Student: How does a small binder cover a site where greasy side chains lie among hydroxyls, amides and charges, across both strands and helices? The target is the NTF2-related export protein from Chironomidae.

Its sequence is: MAANMSEELKERINEAARAADEFIKHIYYDHVDKKKPTLNKLYMDNGLLVYNGNGFNGKDNIAKFIIEMPSTKHDLTTIDAQPILDSSAGKTILIQVSGTVKIAGKRSRAFQQTFVLTADNNAKWKIVTDTFRLQDGICGEIDLN

The starting minibinder is: GYRRMPPRSREQFKQTIRTLEEFLRTHNLSPEARKLLKKVIRELKKLLKNGKKIIMYHRDIHH

Tutor: It has to shield the greasy parts while compensating polar groups for the water they lose. Both the structures and the effect of each change come from prediction, not measurement. Each mutant is compared with the parent sequence, the best design so far.

Student: What does T16A do in the binder's first helix?

Tutor: It scores level with the parent sequence, which stays. Alanine still touches target T114, but gives up the hydrogen bond to it and the contact with target T131, at no evident cost here.

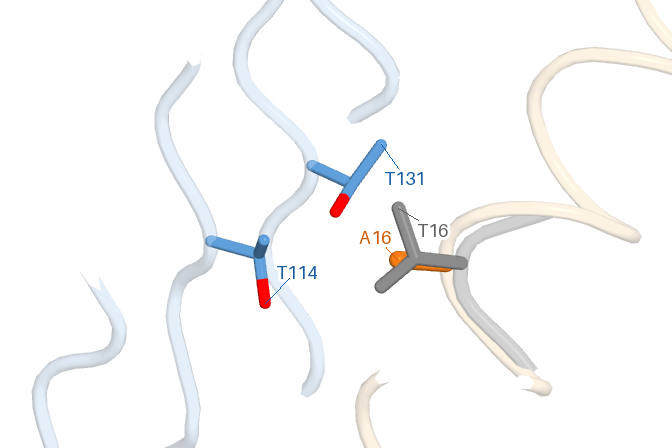
T16A beside target T114 and T131, with the old side chain gray, the new one orange and target residues blue. Each close-up shows one of several predicted models, with close polar atoms joined by dashes; only those that persist from model to model count as bonds in the text.

Student: And E43Q with L47I, in the second helix?

Tutor: Computed binding holds steady, so neither is kept. Binder position 43 shifts from target L85 to I84, which either side chain at 47 touches. Binder T16 loses its hydrogen bond, and binder L20 leaves target T129.

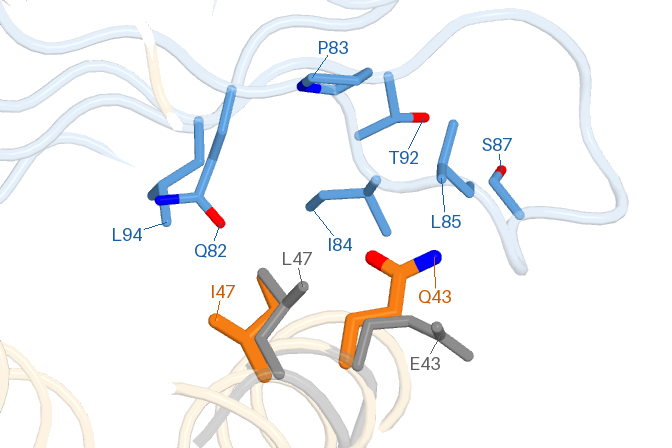
E43Q and L47I near target Q82, I84, L85 and L94.

Student: What about L20K, in the first helix?

Tutor: It underperforms in silico. Leucine rests against target T129, whereas lysine hydrogen-bonds to target T131. That bond probably cannot repay the cost of partly burying a charge.

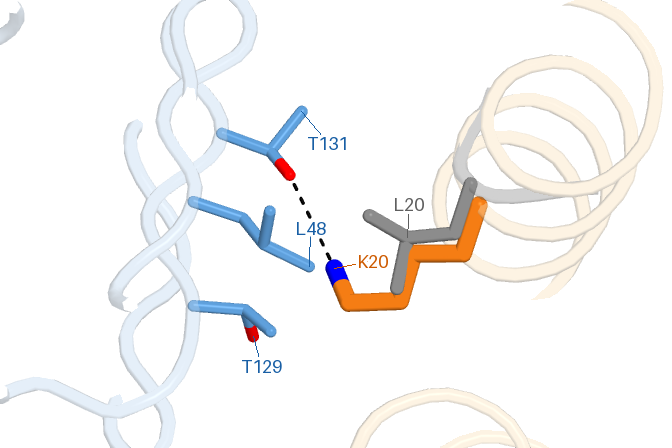
L20K with target L48, T129 and T131.

Student: How does S9V fare, earlier in that helix?

Tutor: It comes out ahead in the prediction and joins the parent sequence. A backbone hydrogen bond to target Q96 goes, and valine only grazes target D80 and Q96. Binder R3 gains a salt bridge to D80, so the benefit may be indirect.

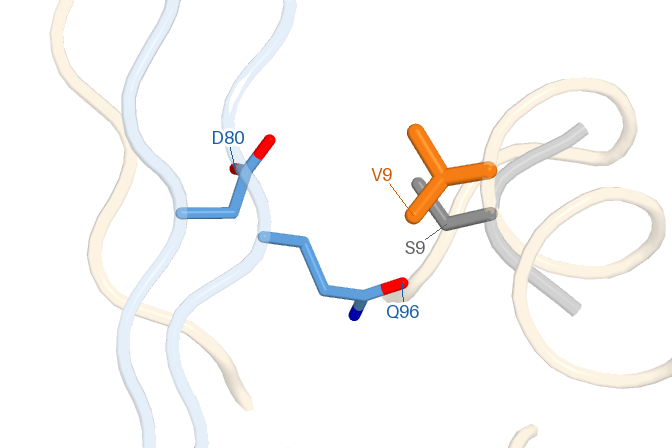
S9V with target D80 and Q96.

Student: What does T16A do with V9 present?

Tutor: Computed binding falls steeply. Alanine again loses the hydrogen bond to target T114 and the contact with T131, and now binder Y57 also leaves target I13. A change tolerated in one background can be costly in another.

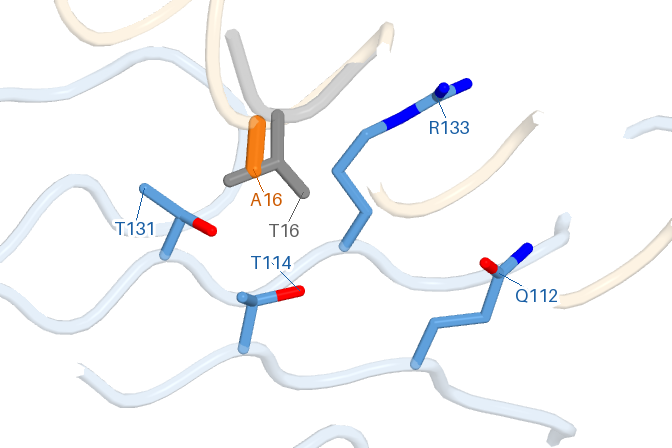
T16A with target Q112, T114, T131 and R133.

Student: And L47N, in the second helix?

Tutor: It scores far below the parent sequence. Leucine only skims target Q82, P83 and L94, while asparagine hydrogen-bonds to Q82 and the backbone of target P83 and L85. However, binder I55 and Y57 lose target I13, and binder M56 loses Q82. The new bonds apparently cannot offset that lost packing.

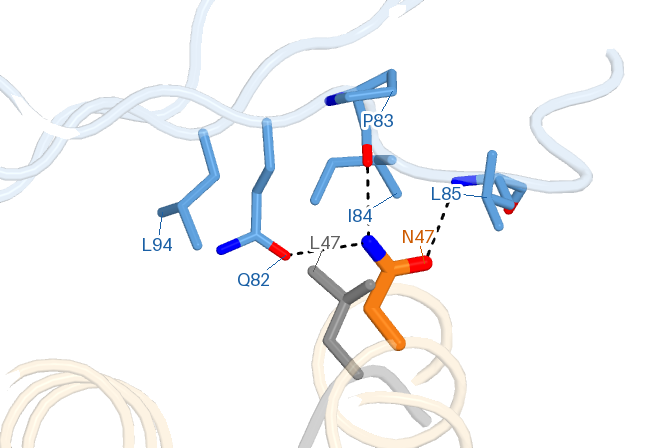
L47N with target Q82, P83, I84 and L85.

Student: What happens with L20M?

Tutor: It comes out far behind in the prediction. Leucine now spans target T129 and T131. Methionine keeps only T129, which binder V40 no longer reaches. Together with the lysine result, this suggests that leucine's branched shape matters beyond its greasiness.

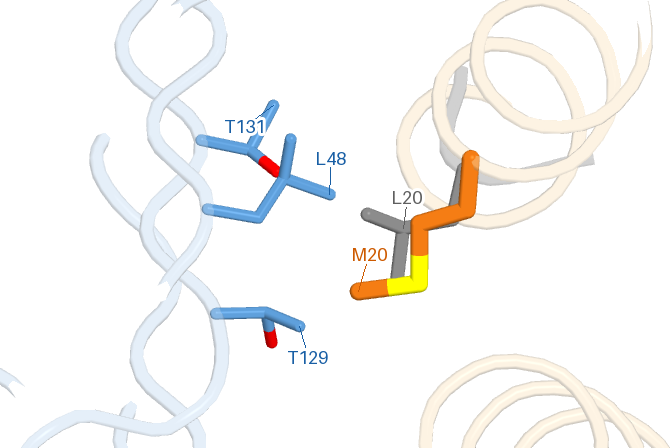
L20M with target L48, T129 and T131.

Student: How about T16V?

Tutor: It underperforms badly in silico. Valine resembles threonine in shape and keeps the packing against target T114 and T131, but cannot hydrogen-bond to T114. That points to the hydroxyl as important once the binder carries V9.

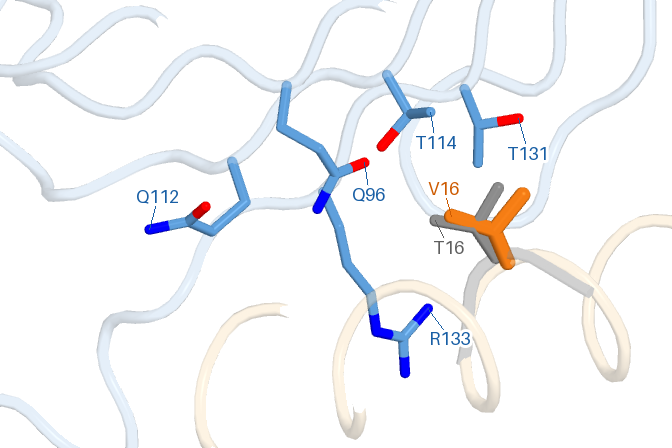
T16V with target Q112, T114 and T131.

Student: And R3K, in the binder's first strand?

Tutor: Computed binding goes down. Arginine's salt bridge to target D80 disappears, and lysine merely brushes target M1. Binder R8 takes over the bridge, seemingly without making up the difference.

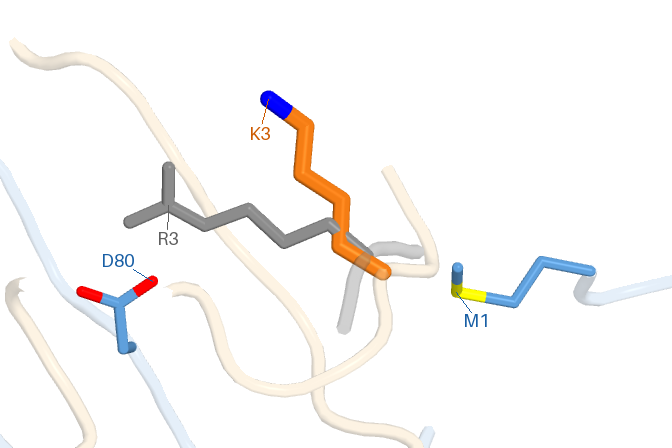
R3K with target M1 and D80.

Student: What about L44V in the second helix with R59K in the second strand?

Tutor: The prediction is about even, and the parent sequence stays. Binder position 44 trades target V116 for L94. Lysine at 59 loses the salt bridge to target D21, but keeps the backbone pairing with target I79. New contacts from the first helix to target D80 and Q96 may compensate, though the two changes cannot be judged separately.

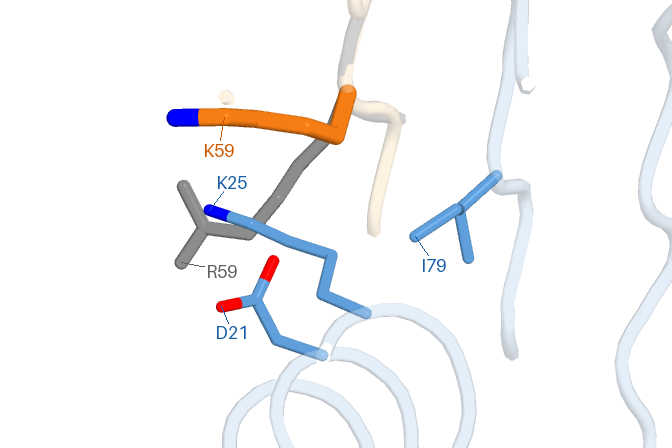
R59K with target D21, K25 and I79.

Student: What does K39E do in the second helix?

Tutor: It scores below the parent sequence. Both side chains hardly reach target S88 and A89, so the contacts don't explain it. Repulsion from nearby target D86 is one possibility.

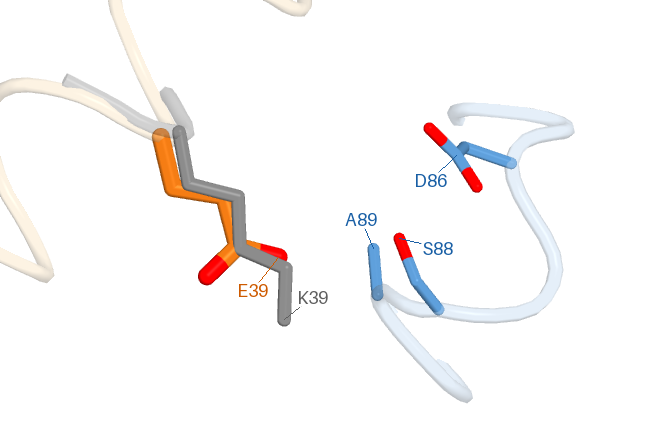
K39E with target D86, S88 and A89.

Student: And L47I by itself?

Tutor: It outperforms the parent sequence in silico and is carried forward. Isoleucine settles against target Q82, which leucine only skims, so branching nearer the backbone may fit better. The earlier tie includes E43Q and lacks V9, and either difference could mask the benefit.

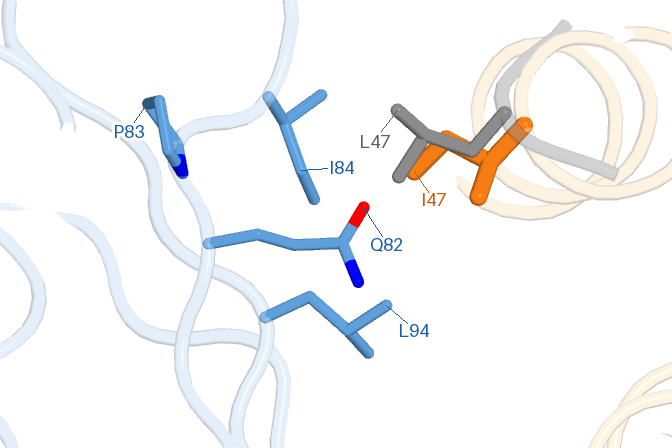
L47I with target Q82, P83, I84 and L94.

Student: How do T19D, in the first helix, and I54T, in a loop, fare together?

Tutor: Computed binding goes up, and both enter the parent sequence. Aspartate keeps threonine's contact with target V50, drops T131 and forms a salt bridge with target R133. Binder Q12 and T16 lose hydrogen bonds to R133, but T16 gains one to T131, and binder L20 and F23 gain packing. Position 54 stays at the fringe of target Q82. Aspartate thus looks the likelier contributor, but no mutant isolates it.

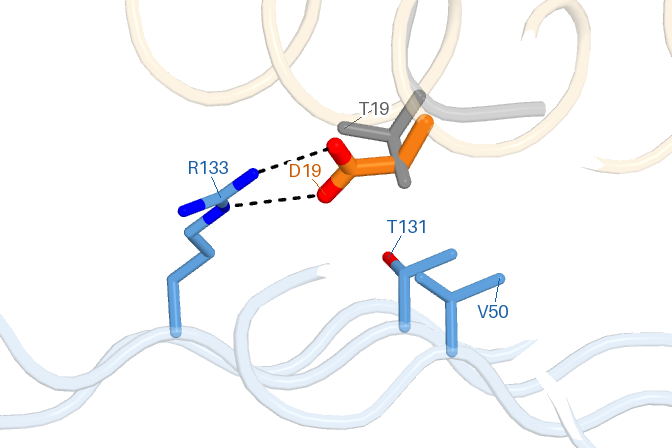
T19D with target V50, T131 and R133.

Student: What about E43R?

Tutor: It ties in the prediction and is not kept. Arginine leaves target L85 for I84 and a salt bridge with target D86, while binder M56 loses target Q82. A new ion pair need not bring a net gain.

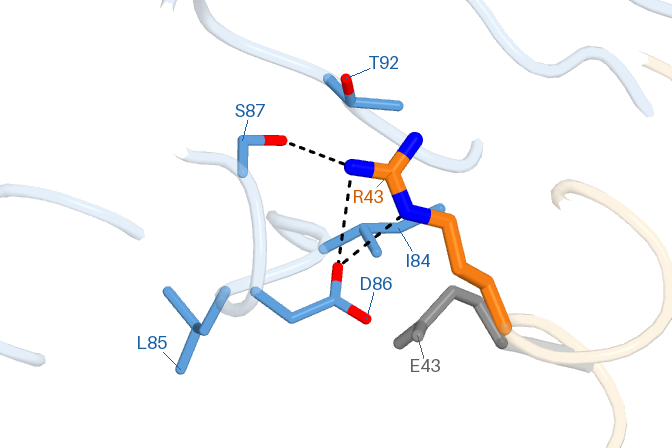
E43R with target I84, L85 and D86.

Student: And V9P?

Tutor: It scores far below the parent sequence. Either residue makes only glancing contact with target Q96, so the contacts offer no explanation. Proline restricts the backbone and lacks an amide hydrogen, which may disturb the first helix.

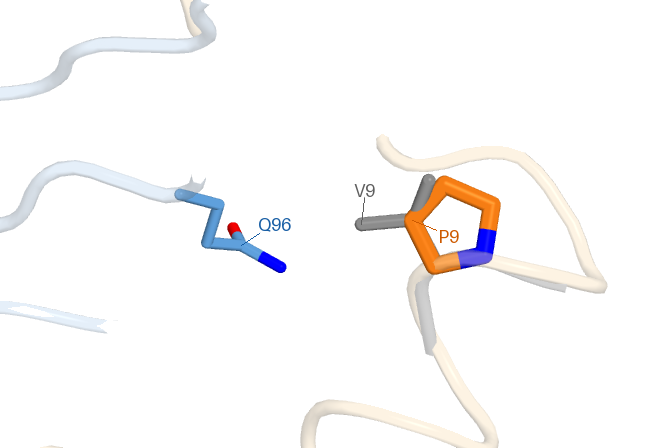
V9P with target Q96.

Student: What happens when D19S accompanies Y57K, in the second strand?

Tutor: Computed binding drops sharply. Serine loses target V50 and replaces the salt bridge to R133 with a hydrogen bond, while binder T16 and L20 lose contacts nearby. Lysine keeps the backbone pairing with target A81 and hydrogen-bonds to target N14, but no longer covers I13 as tyrosine does. Either change could be responsible.

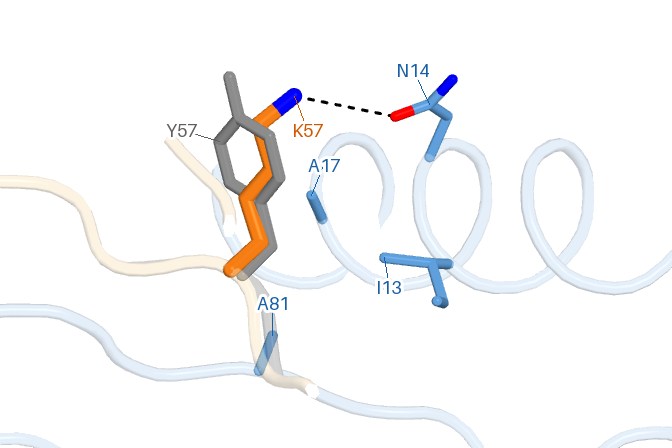
Y57K with target I13, N14, A17 and A81.

Student: How does Y2M do, in the first strand?

Tutor: It comes out behind in the prediction. Methionine still lies against target M5 and I13 and adds K10, but loses the hydrogen bond to target N14. Tyrosine's ring and hydroxyl seem better matched to this partly polar patch.

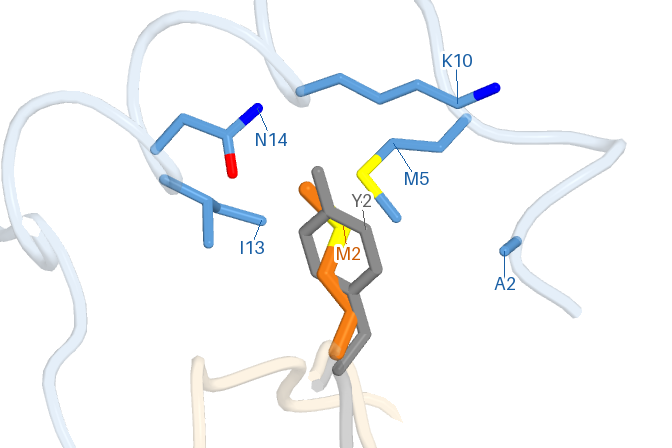
Y2M with target M5, K10, I13 and N14.

Student: And Y2D with R4F, in the adjoining loop?

Tutor: This mutant underperforms heavily in silico. Aspartate loses target M5 and N14 and scarcely meets I13. Phenylalanine finds no lasting partner, where arginine only brushes target M1. Binder I55, Y57 and R59 also lose packing. Putting a charge by the greasy patch is a plausible cause, though R4F may contribute.

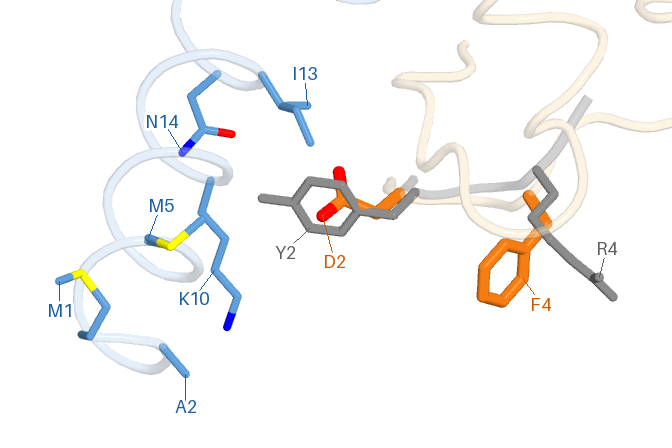
Y2D and R4F with target M1, M5, I13 and N14.

Student: Which design is best overall?

Tutor: The one carrying S9V, T19D, L47I and I54T. It scores far above the start, with a confidently predicted interface.

Its sequence is: GYRRMPPRVREQFKQTIRDLEEFLRTHNLSPEARKLLKKVIRELKKILKNGKKTIMYHRDIHH

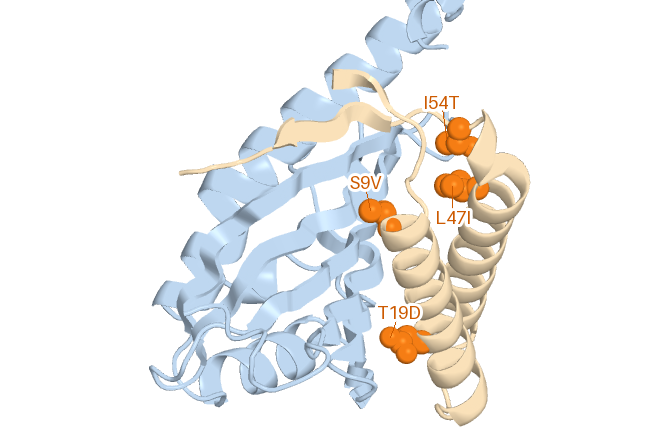
The final complex, with the target pale blue, the binder pale orange and the side chains changed by S9V, T19D, L47I and I54T as orange spheres.

Student: So what does this target want from a binder?

Tutor: The predictions favor closely fitted helices over its sheet. Binder T16 offers a hydroxyl to target T114 and T131, L20 fits against target T129 and T131, and I47 meets target Q82 and I84. Valine is preferred at binder position 9. Binder F23 covers target L48 and V50, though no mutant tests it.

Along the sheet's edge, binder Y57, R59 and I61 pair backbones with target A81, I79 and T77, while binder Y2 and Y57 lay aromatic rings over target I13. The favored charges are binder R3 facing target D80 and, less certainly, D19 facing target R133.

The predictions disfavor removing the hydroxyl at binder position 16 once V9 is present, and replacing the tyrosine at 2. They also argue against lysine or methionine at 20, lysine at 3, proline at 9, glutamate at 39 and asparagine at 47. New hydrogen bonds bought at the cost of existing packing tend to lower computed binding.